# Mutations in a minibinder designed against ribosomal protein bL12

The target was large ribosomal subunit protein bL12 from Actinomycetes.

Target sequence: MHAEPRAWSSTGAAARARRNEELLHSIEEMSLIDLADFVRAFEARFDVVSAGAPTVVSASGESAPAIEQQDEFDVVLQDAGNQKLRVIREVRALTNLGLSEAKDLVDSTPRPLLSKVSRETAERAKSQLERAGASVEVR

Starting binder sequence: SYAEGMTEAEKREKLREFMKEQNRVYAEVMDEIDASGLSEEEKERQVAALVRKEKAEIAAYRAKLQ

In silico complex, binder last:
Amino acid sequence: MHAEPRAWSSTGAAARARRNEELLHSIEEMSLIDLADFVRAFEARFDVVSAGAPTVVSASGESAPAIEQQDEFDVVLQDAGNQKLRVIREVRALTNLGLSEAKDLVDSTPRPLLSKVSRETAERAKSQLERAGASVEVR
Amino acid sequence: SYAEGMTEAEKREKLREFMKEQNRVYAEVMDEIDASGLSEEEKERQVAALVRKEKAEIAAYRAKLQ
Repeated sequence: MHAEPRAWSSTGAAARARRNEELLHSIEEMSLIDLADFVRAFEARFDVVSAGAPTVVSASGESAPAIEQQDEFDVVLQDAGNQKLRVIREVRALTNLGLSEAKDLVDSTPRPLLSKVSRETAERAKSQLERAGASVEVR
Repeated sequence: SYAEGMTEAEKREKLREFMKEQNRVYAEVMDEIDASGLSEEEKERQVAALVRKEKAEIAAYRAKLQ
């Protein structure tokens, strides 16, 4: 049960908490026009890409056991686990899917996530998703 | 109307651009939700609401392109 106090505008100590609540309350009321204005404000700085630092994760040096000569792999999301929001975020980063498409994928597991990718890409995707709590198969 | 004079290829490109912009905006909203102090249950509820809004906006935009 959430009881919200009124008249919170002058309380500076609660400003950070109010920002989060204000954002969450406005999601359902935000019109297409308001959303477009919000996006344009960000695009005014055309460094709008949110990727701040490059991250290179290499996992090499381990020899594969006796495996077939395979250079194309499929990544299957078997189960999203308990932290669906984090899995959705990783799926969007890996696939460039929209939020609704990524959520549908996460909710309808098991589903193929990537197909015909390199071993390194498949292993990286698996590691990222497992770090978020998902169960992933590379095949 | 909004889509008069557009070819089908132009409509698809406009939809693609719209969805790209929506993805950028919703990524920031999701980052705020993830960084909040909300419980995982409340975060999931907020994301579900966001998904419903995104679906409605994409459907409305697609209808305008028809």

All structures and outcomes below were predicted computationally, and binding was never measured.

## Round 1: M30L

The modelled interface improved greatly with M30L, in the binder's first helix. Methionine had packed against target L85, I88 and L99. In a different binding pose, leucine kept L85 and L99 but exchanged I88 for R89 and R92. Its compact, less flexible side chain may have suited this surface of leucines and arginine stems. M30L became the baseline.

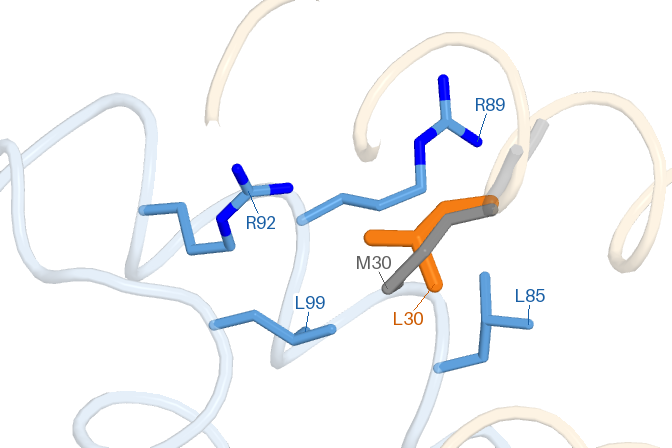
M30L beside target L85, R89, R92 and L99, with the old side chain gray, the new one orange and target residues blue. In every panel, a dashed line is a polar contact in that particular model; only those that persist from model to model count as bonds in the text.

## Round 2: R16L

R16L, in the first helix, was predicted to be tolerated, with no clear gain. Arginine had lacked a stable target contact, and leucine only grazed target L35 as the pose shifted, probably burying too little surface to matter. The baseline was unchanged.

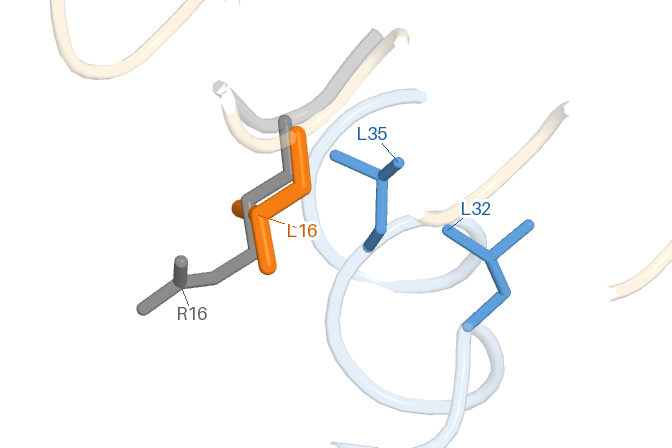
R16L near target L32 and L35.

## Round 3: F18I

The calculation was indifferent to F18I. The first-helix phenylalanine had made no consistent contact, while isoleucine brushed target I27 in a shifted pose. This marginal exchange of hydrophobic side chains was not retained.

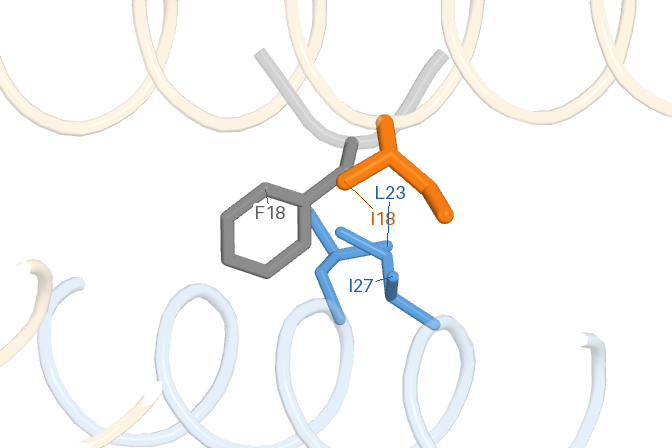
F18I near target L23 and I27.

## Round 4: E17R

With E17R, the binder was about as likely to bind as the baseline, by the model. The pose shifted, but neither side chain at this first-helix position engaged the target steadily, so the reversed charge apparently had no partner. E17 was kept.

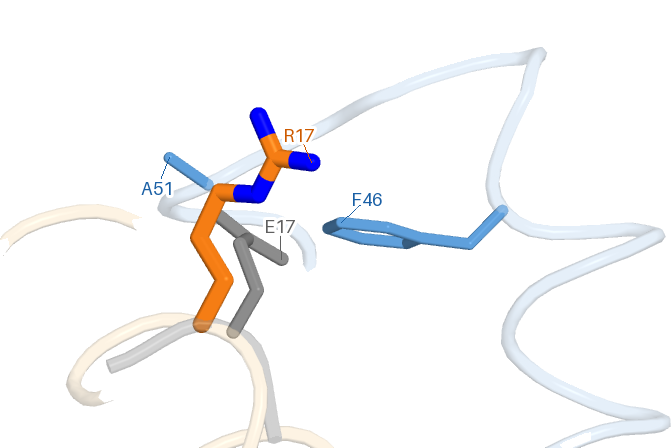
E17R with target F46 and A51.

## Round 5: A9R

A9R left the modelled interface neither better nor worse. Although the pose shifted, both alanine and arginine, early in the first helix, lacked lasting target contacts. The mutation was not carried forward.

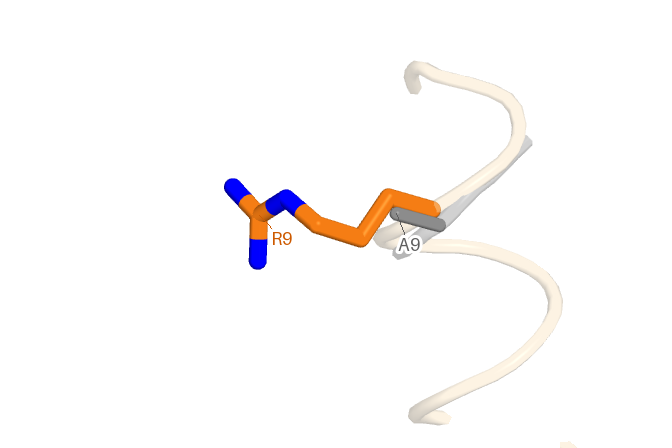
A9R, with no target residue close enough to be drawn.

## Round 6: Y26F

Y26F was predicted to be roughly neutral. Tyrosine, in the first helix, had rested against target L99. Without the hydroxyl, the ring made only glancing contact with R92 and L99, and the binder adopted a different pose. The baseline kept Y26.

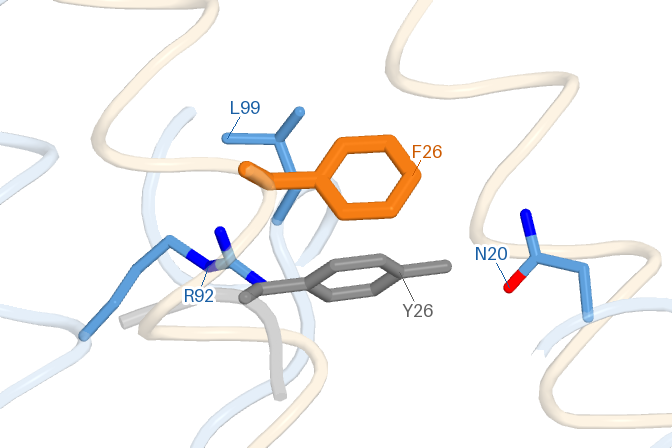
Y26F with target N20, R92 and L99.

## Round 7: I33V

The calculation favored I33V. Valine, a methyl group smaller, packed against target L85 just as isoleucine had from the first helix. The pose shifted, and binder L50 lost its contact with target L99. The smaller side chain may have let the helix settle differently, but the contacts did not explain the gain. M30L/I33V became the baseline.

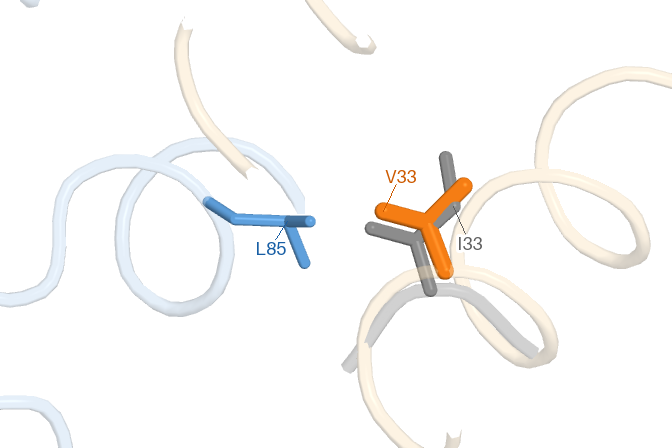
I33V beside target L85.

## Round 8: V47K

V47K was predicted to be severely damaging. Valine, in the binder's second helix, had packed against target L85 and K103, whereas the lysine variant could not be placed on the target with confidence. A long, positive side chain was probably ill suited to a spot between a leucine and another lysine. V47 was retained.

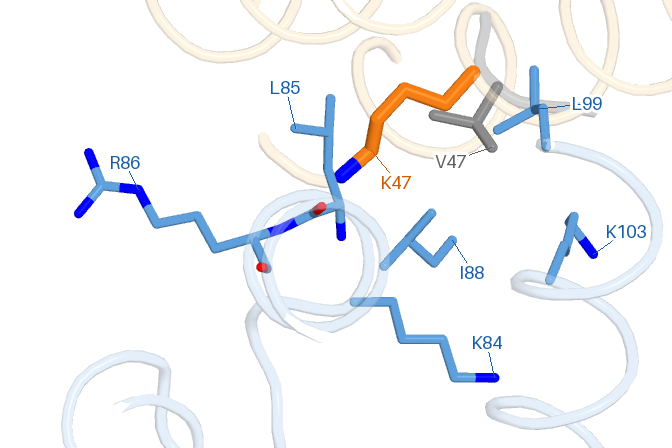
V47K overlaid on the baseline pose, with target K84, L85, R86, I88, L99 and K103.

## Round 9: R24P

The modelled interface deteriorated with R24P. Neither residue contacted the target steadily, although binder L30 picked up a contact with target L85 in the shifted pose. Proline cannot donate a backbone hydrogen bond and may have distorted the first helix. The mutation was discarded.

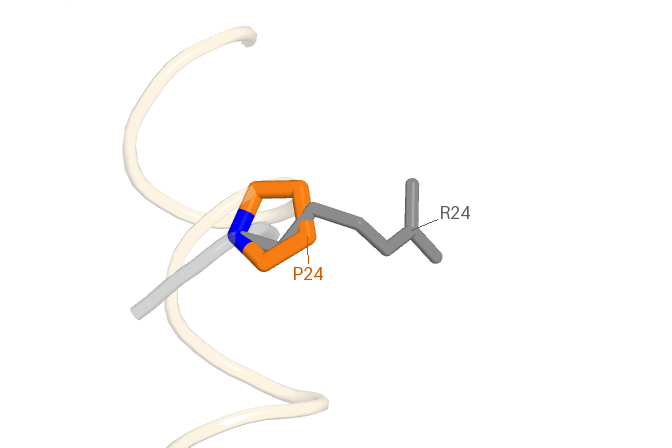
R24P, with no target residue near enough to be shown.

## Round 10: E54Y

E54Y made the binder far less likely to bind, by the model. From the second helix, glutamate had packed on target L99 and hydrogen-bonded to the backbone of L99 and S100, as well as to the S100 side chain. With tyrosine, no reliable pose emerged. These residues begin a target helix, where exposed backbone amides suit a carboxylate, and a bulky phenol presumably could not replace it. E54 stayed.

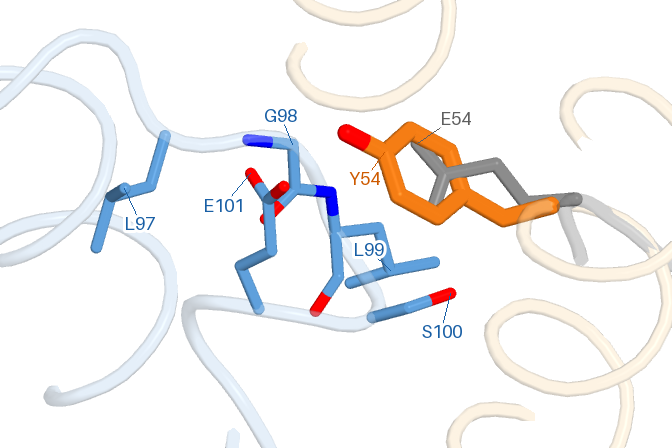
E54Y overlaid on the baseline pose, with target L97, G98, L99, S100 and E101.

## Round 11: K20P

The calculation strongly disfavored K20P. The pose shifted, but neither lysine nor proline held a target contact. As in round 9, the likely cause was disruption of the first helix, which carried much of the interface. The baseline stood.

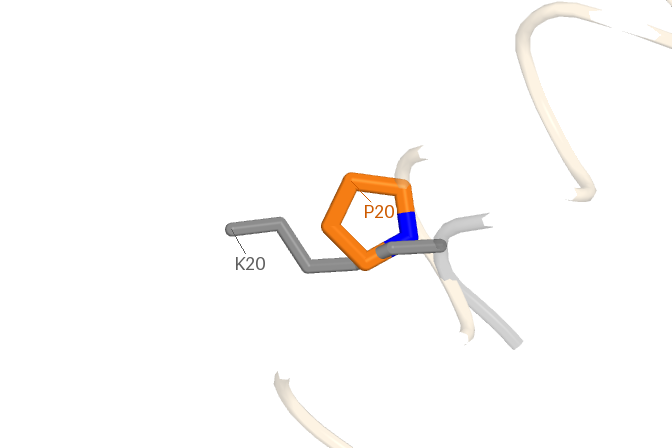
K20P, with no target residue within drawing range.

## Round 12: E40T

E40T was predicted to be damaging. Glutamate, early in the second helix, had packed against target Q83, while threonine only skimmed N82. The pose shifted, and binder E44 lost its salt bridge to target K84. The shorter side chain may have lacked the reach to steady this edge of the interface, and it was not adopted.

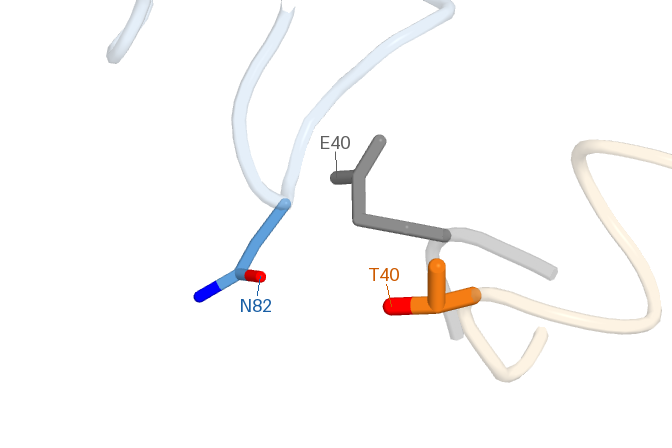
E40T near target N82.

## Round 13: V51Y

With V51Y, the modelled interface deteriorated sharply. Valine had nestled against target L99, S100 and K103 from the second helix, but the tyrosine variant had no dependable placement. The aromatic ring was probably too large for this closely packed site. V51 was kept.

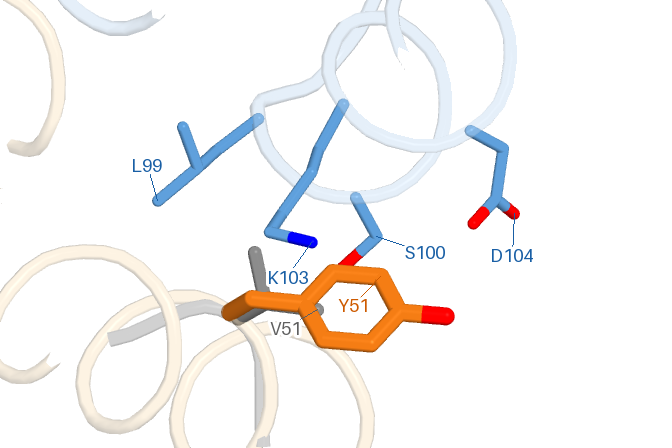
V51Y overlaid on the baseline pose, with target L99, S100, K103 and D104.

## Round 14: Y26F

Y26F, now made on the M30L/I33V baseline, was disfavored by the calculation. Both rings packed against target L99, though the pose was different, so this contact did not account for the loss. The same mutation had been neutral in round 6, suggesting that its effect depended on the surrounding sequence. Tyrosine was again retained.

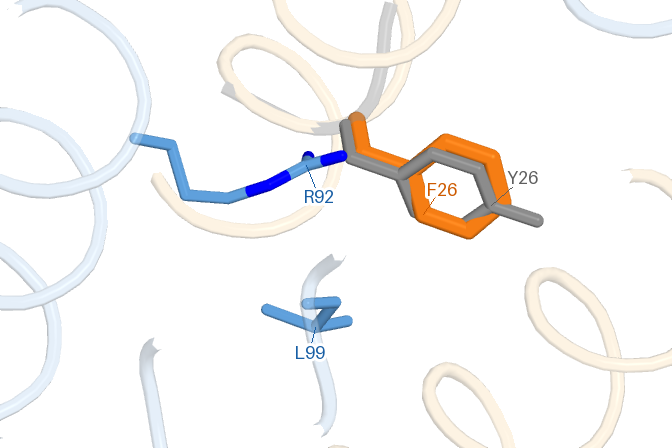
Y26F beside target R92 and L99.

## Round 15: D34T

By the model, the D34T variant was much less likely to bind. Aspartate, late in the first helix, had packed against target L85 and R86 and formed salt bridges with R86 and R89. Threonine, in a different pose, made only faint contact with L85 and R89. Losing the negative charge that complemented these arginines was the probable cause, and the baseline kept D34.

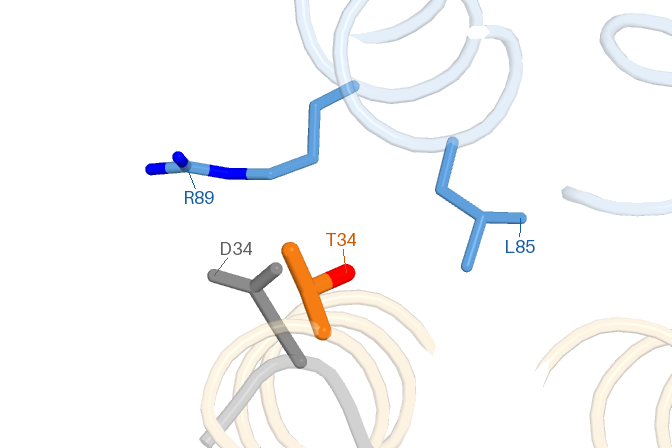
D34T near target L85 and R89.

## Round 16: L30F

L30F was predicted to be highly damaging. Leucine had contacted target R89, R92 and L99, while phenylalanine reached L85, I88, R89 and L99. In the shifted pose, binder K55 gained a salt bridge to target D104. However, binder N23 lost its backbone hydrogen bond to target R92, and binder V33 and D34 no longer packed on L85. The larger ring may have pried neighboring parts of the first helix away from the target. L30 was retained.

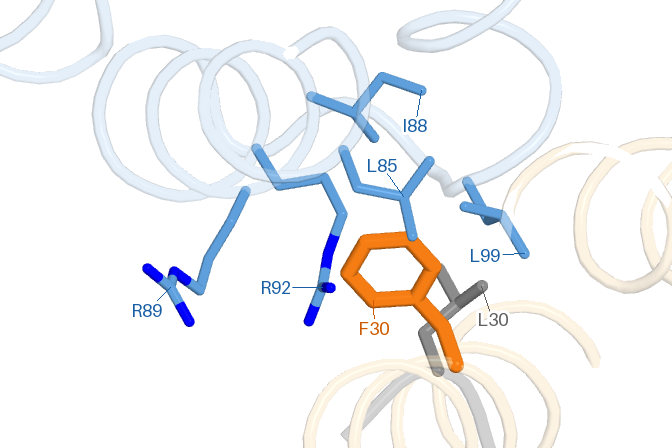
L30F among target L85, I88, R89, R92 and L99.

## Round 17: N23W

The modelled interface improved substantially with N23W. Asparagine, in the first helix, had contributed only a backbone hydrogen bond to target R92. Tryptophan preserved it, packed against R92 and N96, and hydrogen-bonded to the backbone of L97. The indole, a broad ring with an NH donor, appeared to suit this partly polar surface. The gain came despite a shift that brought binder E54 near the like-charged target E101. N23W was carried forward.

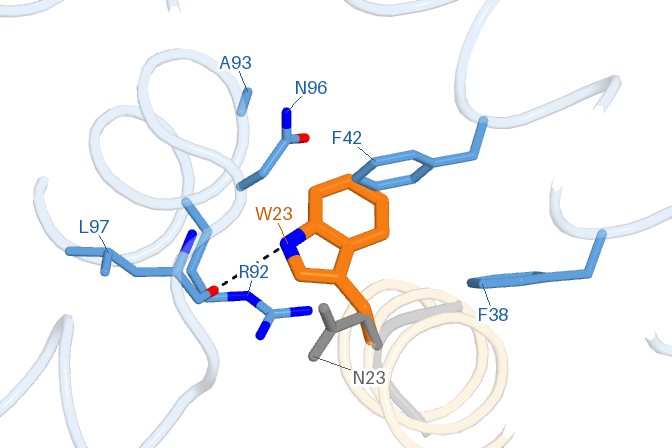
N23W with target F38, F42, R92, A93, N96 and L97.

## The final design

The best design overall was N23W/M30L/I33V. It had a confidently predicted interface and was far more likely to bind than the starting design, by the model.

Final binder sequence: SYAEGMTEAEKREKLREFMKEQWRVYAEVLDEVDASGLSEEEKERQVAALVRKEKAEIAAYRAKLQ

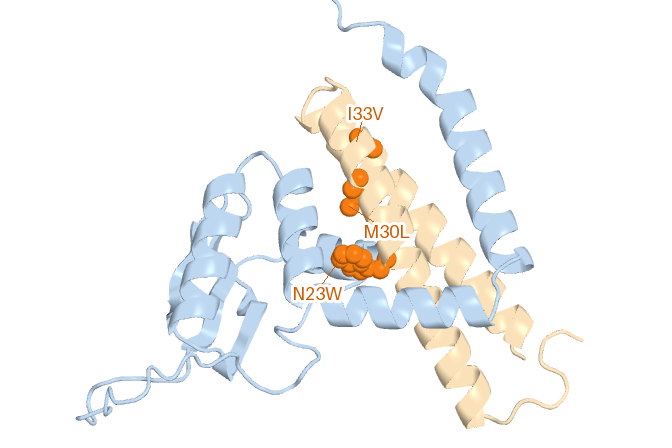
The final complex, with the target pale blue, the binder pale orange and the side chains at positions 23, 30 and 33 as orange spheres.

## What the predictions favored against bL12

The predictions favored closely sized hydrophobic side chains over the target patch formed by L85, L99 and the stems of R89, R92 and K103. At binder position 30, leucine surpassed both methionine and phenylalanine. Valine was preferred to isoleucine at 33, to lysine at 47 and to tyrosine at 51. A large ring was advantageous at 23, where tryptophan combined packing with hydrogen bonding beside the target's N96–L97 loop, and tyrosine was the safer choice at 26.

Acidic binder residues framed this patch. D34 paired with target R86 and R89, E54 bonded to L99 and S100, and E40 lay against Q83; the replacement tried at each was disfavored. In the final model, binder D31 and E44 also formed salt bridges to target R89 and K84, although neither was mutated. The substitutions at binder positions 9, 16, 17 and 18 made little difference.

The calculations thus argued for keeping those carboxylates and for avoiding aromatic bulk at 30 and 51, lysine at 47, and proline within the first helix, even at positions that did not touch the target.